# Editing an antibody Fv against a Legionella Sel1 repeat protein

The target was a Sel1 repeat family protein from Legionella, possibly a single domain of it. The binding site lay across several helices and their connecting loops.

Target sequence: MSIKIHQKELKFANDKVIMNYPKGKEYTYKDSCSLDFILYAEELFYGERYQESFKYLSIFYQSSNGSGIPQFELGYMYSTGKGVPQNYKLAIDWYMKSCSSSNNASAQYNLGIMYMKGHGVLQNNTIAHALFNLASANGVEDAAKLRDAIANKMTREQIEKAQTLASNWLKKWPIDLSN

Starting Fv: VH: QVQLVQSGAEVKKPGSSVKVSCKASGGSLSNTLVSWVRQAPGQGLEWMGWILMKYGYTNYAQKFQGRVIITADESSNTAYMELNSLKSEDTAVYYCAKGGYVIDGEFLIYNRNGLAIWGQGTMVTVSS VL: DIVLTQTPLSLPVSLGDQASISCRSSQSLLHDDGSTVLHWYLQKPGQSPKLLIYKVSNRASGVPDRFSGSGSGTDFTLKISRVEAEDLGVYFCSQRGYKFRETFGAGTKLELK

Structure prediction before any mutation:
Amino acid sequence: MSIKIHQKELKFANDKVIMNYPKGKEYTYKDSCSLDFILYAEELFYGERYQESFKYLSIFYQSSNGSGIPQFELGYMYSTGKGVPQNYKLAIDWYMKSCSSSNNASAQYNLGIMYMKGHGVLQNNTIAHALFNLASANGVEDAAKLRDAIANKMTREQIEKAQTLASNWLKKWPIDLSN
Amino acid sequence: QVQLVQSGAEVKKPGSSVKVSCKASGGSLSNTLVSWVRQAPGQGLEWMGWILMKYGYTNYAQKFQGRVIITADESSNTAYMELNSLKSEDTAVYYCAKGGYVIDGEFLIYNRNGLAIWGQGTMVTVSS
Amino acid sequence: DIVLTQTPLSLPVSLGDQASISCRSSQSLLHDDGSTVLHWYLQKPGQSPKLLIYKVSNRASGVPDRFSGSGSGTDFTLKISRVEAEDLGVYFCSQRGYKFRETFGAGTKLELK
């Protein structure tokens, strides 16, 4: 059985995927949803082996509802085009899932960039300000600089709305970005 | 800014174990790899292993496989390194370290810029 | 594991000199996507190491432009255009390869003549 991953096929032998990590260990098709498989994809991602990482993430993508997938990593690959053709709409979807599932500061910052510049979404300084505020609160210092820079282009009412959104999102995710 | 603060110096006998802690402030460890690196007196840097804090997943240098255990406690934002069956050649300063983030073009990513943040080091002396 | 060989092990200089430090890898560090994960650190006496250069040629935050990195494949160089007193210490190269395994070079001590 073979499953196509963007540019390559994976081969199966008796419902097993043969992987080099852990070295020589065989995984069944059901193991493609296992924690070990996800962690291997993360290892490849952090090693900047983006094409290879995406290969394994695509298996999970086909075999799950998106639950347990490294969501920030997919968002990053789609927003930058590293390992996969660039696709801002998919990047937003994955970053939003990452914000929702793990309060990920990197995803908050990158999604903030997308709203600030209108990448794949309608440009919106209020949403960008709120996301940079969240990212800053969660340890991304550079987010505060961007938050303050865009605040110079906003009305007091817009800033108050952004602060309210950020406060609400700290307590309850998901955020409603359709407006 | 993120700071890594390690536990204090220890003196150990051969055959015993040591557990060094590494606590972060000013940011979460959950999105990063935490690496452990040691340096014997007058010697170079030696990578021991890392932990991916989010999942508790570890990878160890071959030299330490079977003797090192790297763990994490996300609730306390702390990583740990335990080295067993200590020998006199394990006398060293033990560092925890993590990648920072970079902004590459427009977008931010962690762990791309090498080990940007280091703990102060923990001296472990193994002597009889 | 990949072995990184640094030369020289000791580099005596006068302040204002140009300095050049070599790091050679036992195998190519070029990944399939064209990237290379080779870093440089400076450790001053009594201090933790400090990141200088990441991914061959990118200066870390706060690192002066007199530091530059270059190289590809197996051969890499750190250059200091004019050595200052604060640059003295031990320089290490490092790599992070497939399976996230890291190795360090043995170090190059930059010291006054």

All structures and outcomes here were computed, and none was verified experimentally. Residues prefixed H: or L: belong to the binder's heavy or light chain, and unprefixed residues to the target. Numbering runs sequentially along each chain rather than by an antibody scheme. Each mutant was made from, and compared with, the best design so far, called the template.

## The heavy-chain loops

The first mutant combined H:tyrosine 57 to lysine with H:leucine 108 to valine. The tyrosine had rested on Leu39, and the leucine on Ser106, Tyr109 and Val140, with a backbone hydrogen bond to Asn110. Computed binding went up, and this became the template. H:Lys57 still lay against Leu39, while H:Val108 gave up Val140 but kept the other contacts. Elsewhere, H:Arg112 gained a salt bridge with Glu42. This mutant alone could not show which edit helped.

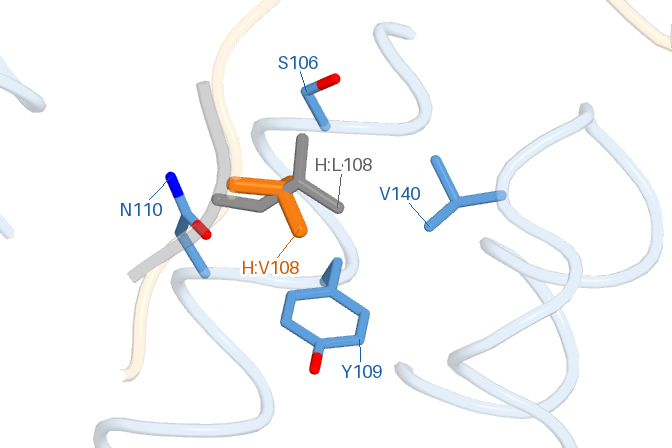
H:leucine 108 to valine beside Ser106, Tyr109, Asn110 and Val140, with the old side chain gray, the new one orange and target residues blue. Throughout, dashed lines are the polar contacts of just the one model drawn; the description keeps to bonds found in a majority of the models.

H:serine 28 to arginine altered a CDR-H1 residue with no steady target contact. The edit was predicted to be neutral and was not kept. H:Arg28 leaned on Asn138 and formed a backbone-to-backbone hydrogen bond with it, which requires no particular side chain. Losses elsewhere, including the salt bridge from H:Lys54 to Glu42, may have offset the gain.

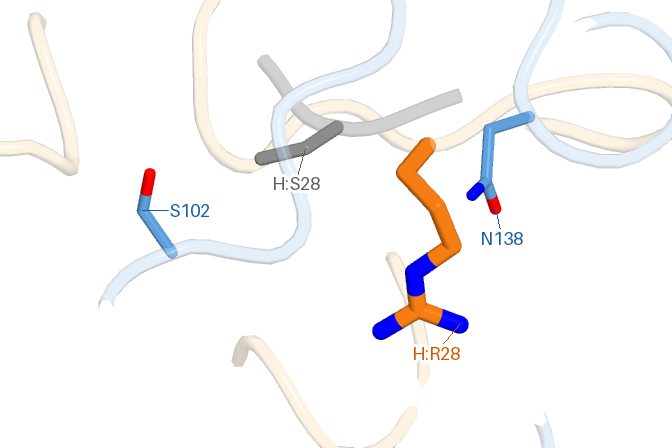
H:serine 28 to arginine, with Ser102 and Asn138.

H:isoleucine 103 to tyrosine replaced a CDR-H3 side chain that lay against Asp142. The modelled interaction got stronger, and the edit was carried forward. H:Tyr103 kept that contact, added a hydrogen bond to Asp142 and reached Tyr109. A hydroxyl-bearing ring probably suited this mixed acidic and aromatic surface better than a purely aliphatic group. H:Ser28 also picked up the backbone bond to Asn138, without any arginine.

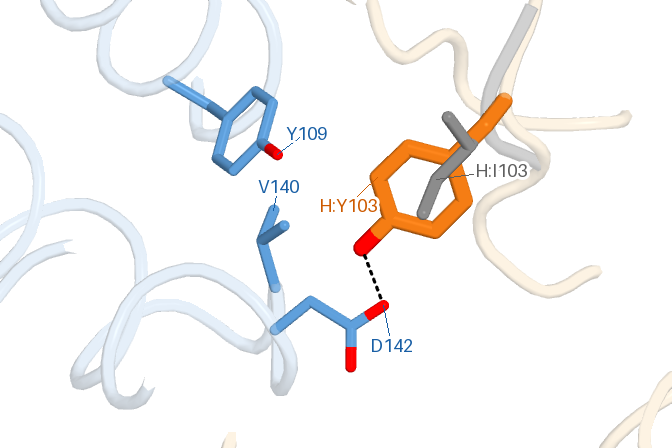
H:isoleucine 103 to tyrosine, with Tyr109, Val140 and Asp142.

## CDR-L1 and the Gly47 to Arg49 stretch

In the light chain, L:aspartate 33 to glycine removed a side chain that rested on Arg49. This mutant was superior by the score and became the template. L:Gly33 only grazed Glu48 and Arg49, but L:Ser35 gained a backbone-to-backbone hydrogen bond with Gly47, and H:Arg112 a salt bridge with Glu73. Glycine may have let the loop settle closer, and losing a negative charge near Glu48 may also have helped.

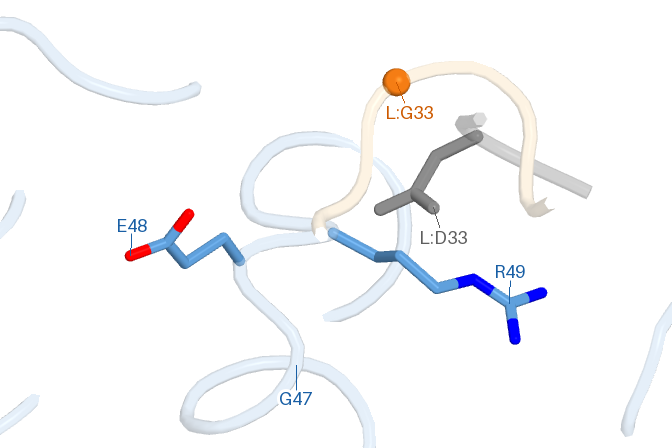
L:aspartate 33 to glycine, with Gly47, Glu48 and Arg49.

## CDR-H3 against the helices

H:phenylalanine 107 to proline was paired with H:isoleucine 109 to methionine. The phenylalanine had nestled among Ser79, Thr80, Asn110, Ile113 and Met114, and the isoleucine against Phe45, Tyr46, Phe72 and Tyr76. Computed binding fell sharply, and the template stood. H:Pro107 touched only Thr80, and H:Met109 lost Tyr46 and Phe72. Both patches seemed less well filled, and proline may have strained the loop, but the edits' effects could not be separated.

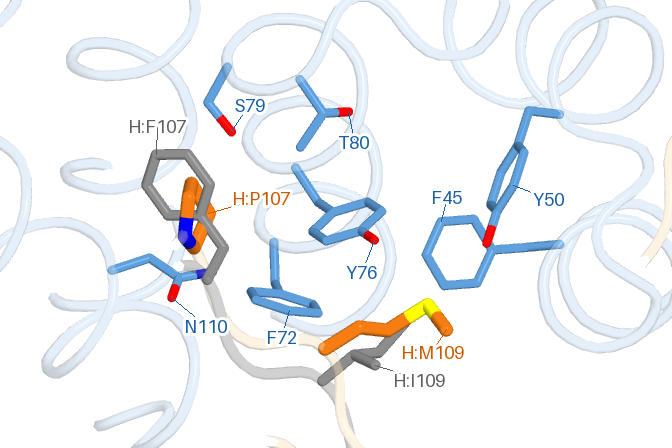
H:phenylalanine 107 to proline and H:isoleucine 109 to methionine, with Phe45, Tyr50, Phe72, Tyr76, Ser79, Thr80 and Asn110.

H:phenylalanine 107 to leucine changed only the residue in the pocket lined by Ser79, Thr80, Asn110, Ile113 and Met114. It was predicted to be deleterious and was dropped. H:Leu107 held Asn110 and Ile113 but lost the rest. Hydrophobic character alone was apparently not enough, and the pocket seemed to need the ring's breadth.

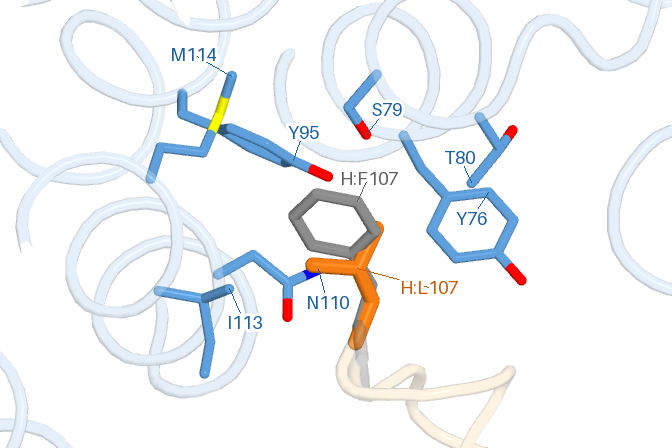
H:phenylalanine 107 to leucine, with Tyr76, Ser79, Thr80, Tyr95, Asn110, Ile113 and Met114.

## Contacts near Arg49, Lys117 and Glu43

L:aspartate 32 to glutamate lengthened an acid that, in this template, only brushed Arg49. Computed binding held level, and the aspartate stayed. L:Glu32 found no steady partner, suggesting that this position contributed little with either acid.

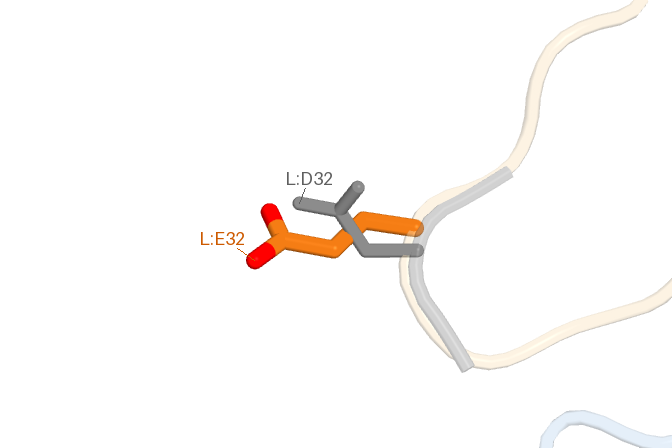
L:aspartate 32 to glutamate, with no target residue near enough to draw.

H:glutamate 106 to phenylalanine replaced a residue that lay along Ile113 and Lys117, formed a salt bridge with the lysine and hydrogen-bonded to His119. The modelled interaction was about as strong as before, so the template was unchanged. H:Phe106 lost the polar bonds but still covered Ile113 and Lys117. The larger nonpolar surface may have compensated, and exposed salt bridges often add little because water competes for them.

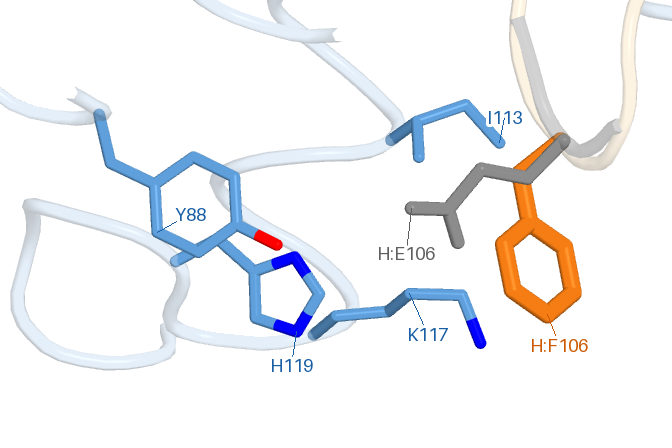
H:glutamate 106 to phenylalanine, with Tyr88, Ile113, Lys117 and His119.

L:tyrosine 98 to phenylalanine took the hydroxyl off a CDR-L3 ring that rested on Glu43. By the score the mutant was on a par with the template, and it was set aside. L:Phe98 made only slight contact with Glu43, while neighbouring L:Lys99 came to lie against that residue. The hydroxyl appeared dispensable.

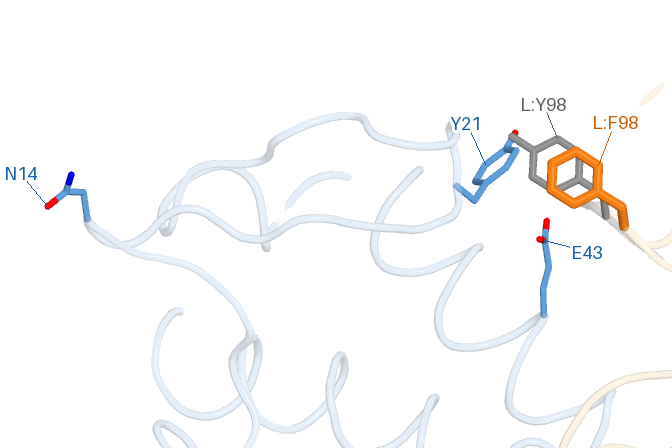
L:tyrosine 98 to phenylalanine, with Asn14, Tyr21 and Glu43.

## The backbone around Tyr46 and Gly47

H:asparagine 113 to isoleucine changed a side chain that hydrogen-bonded to the backbone of Tyr46. Computed binding went down, and the edit was discarded. H:Ile113 could not make that bond and scarcely met Tyr46. The likely cost was leaving a target backbone group without its polar partner.

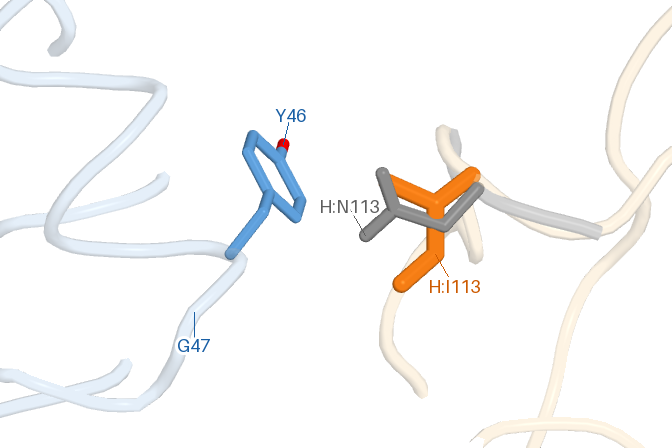
H:asparagine 113 to isoleucine, with Tyr46 and Gly47.

L:glycine 34 to serine added a side chain where the loop skimmed Gly47, Glu48 and Arg49. The predicted effect was neutral, and glycine was retained. L:Ser34 grazed only Arg49, and L:Ser35 lost its backbone bond to Gly47 and its contact with Glu48. The contacts did not explain why this cost nothing, which cautioned against crediting that bond alone for the earlier gain with L:Gly33.

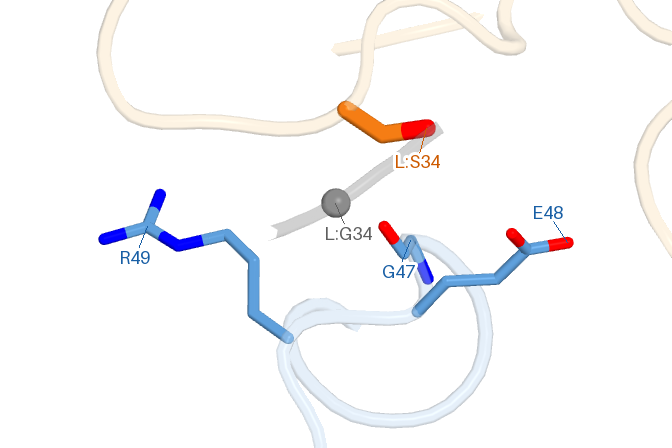
L:glycine 34 to serine, with Gly47, Glu48 and Arg49.

## CDR-H3 near Ser106 and Val140

H:tyrosine 101 to isoleucine came together with H:tyrosine 110 to tryptophan. H:Tyr101 had covered Ala105, Gly139 and Val140, and H:Tyr110 had made a backbone hydrogen bond to Ser106. The modelled interaction got weaker, so neither edit was kept. H:Ile101 retained only Val140, while H:Trp110 lost the bond and merely brushed Tyr46, Ser106, Asn138 and Gly139. Reduced coverage at one position or awkward bulk at the other could have been responsible.

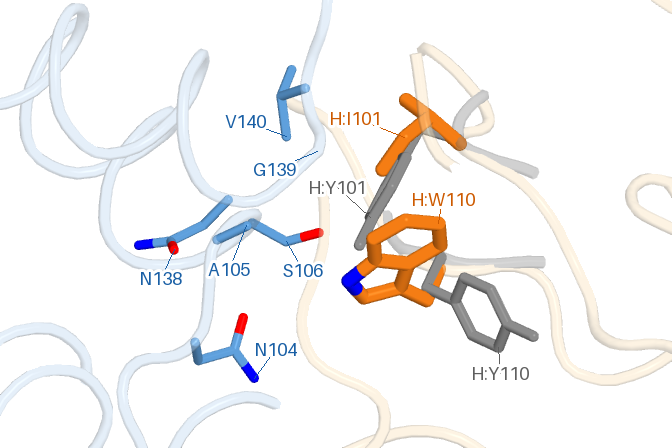
H:tyrosine 101 to isoleucine and H:tyrosine 110 to tryptophan, with Asn104, Ala105, Ser106, Asn138, Gly139 and Val140.

H:valine 108 to leucine restored the starting residue where valine touched Ser106 and Tyr109 and bonded through its backbone to Asn110. The mutant was inferior by the score, and valine stayed. H:Leu108 kept those contacts and regained Val140, but H:Tyr101 lost Ala105 and H:Ser28 lost Asn138. The longer side chain may have nudged its neighbours off the target. This suggested that valine had contributed to the first mutant's gain, while leaving the role of H:Lys57 unresolved.

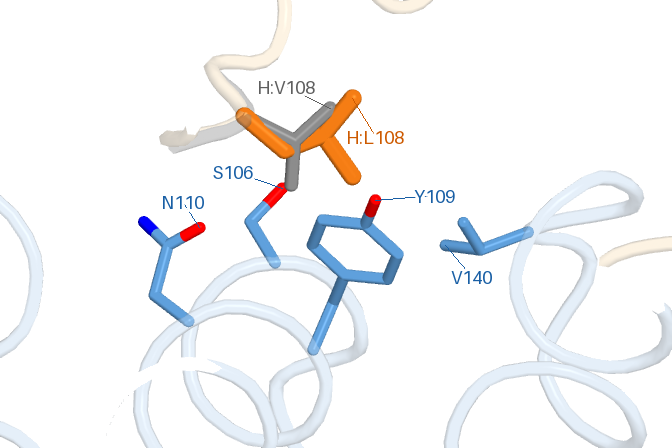
H:valine 108 to leucine, with Ser106, Tyr109, Asn110 and Val140.

## CDR-H2 and CDR-H3 near Glu42 and Lys82

H:tyrosine 55 to valine was combined with H:aspartate 104 to tyrosine. The tyrosine had lain on Leu35, Ile38 and Glu42, hydrogen-bonding to the glutamate. The aspartate had a hydrogen bond to Tyr76 and a salt bridge with Lys82. The pair was predicted to be deleterious and was not adopted. H:Val55 had no steady contact, and H:Tyr104 only skimmed Glu48 and Tyr76. Valine was probably too short, and tyrosine lacked the charge to pair with Lys82, though neither loss was isolated.

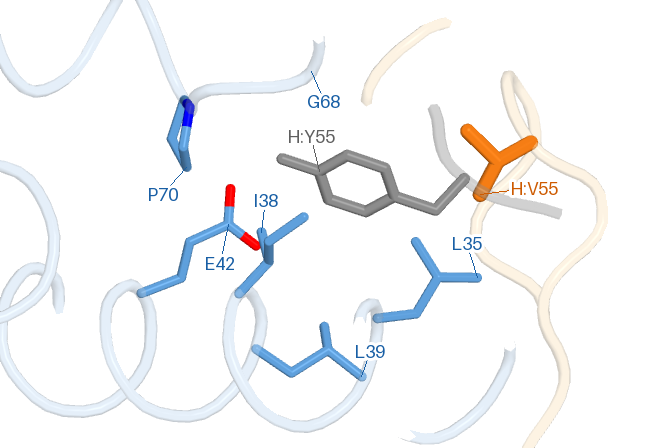
H:tyrosine 55 to valine, with Leu35, Ile38, Leu39, Glu42, Gly68 and Pro70.

## The resulting Fv

The best design carried H:tyrosine 57 to lysine, H:isoleucine 103 to tyrosine, H:leucine 108 to valine and L:aspartate 33 to glycine. Its computed binding was far above that of the starting Fv, and its interface was modelled with confidence.

Final Fv: VH: QVQLVQSGAEVKKPGSSVKVSCKASGGSLSNTLVSWVRQAPGQGLEWMGWILMKYGKTNYAQKFQGRVIITADESSNTAYMELNSLKSEDTAVYYCAKGGYVYDGEFVIYNRNGLAIWGQGTMVTVSS VL: DIVLTQTPLSLPVSLGDQASISCRSSQSLLHDGGSTVLHWYLQKPGQSPKLLIYKVSNRASGVPDRFSGSGSGTDFTLKISRVEAEDLGVYFCSQRGYKFRETFGAGTKLELK

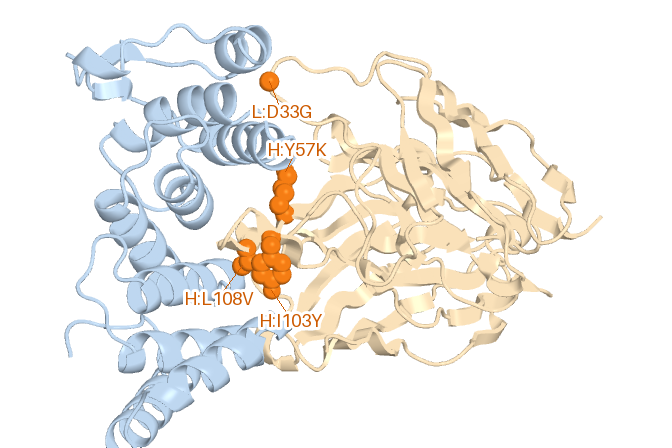
The whole final complex, with the target pale blue, the binder pale orange and side chains that differ from the start as orange spheres.

## What the predictions favored for this target

CDR-H3 carried most of the interface. The predictions favored a broad aromatic ring at H:107 by Ile113 and Met114, compact valine at H:108, a hydrogen-bonding tyrosine at H:103 by Tyr109 and Asp142, and a polar side chain at H:113 for the Tyr46 backbone. In CDR-L1, they preferred glycine to aspartate at L:33.

Paired edits gave less certain support for keeping H:Tyr55, H:Tyr101, H:Asp104, H:Ile109 and H:Tyr110. H:Lys54 and H:Arg112 formed salt bridges with Glu42 and Glu73 but were never varied. The substitutions tried at H:28, H:106, L:32, L:34 and L:98 made little predicted difference.

The changes to avoid, by these predictions, were shrinking H:107, lengthening H:108 and making H:113 nonpolar.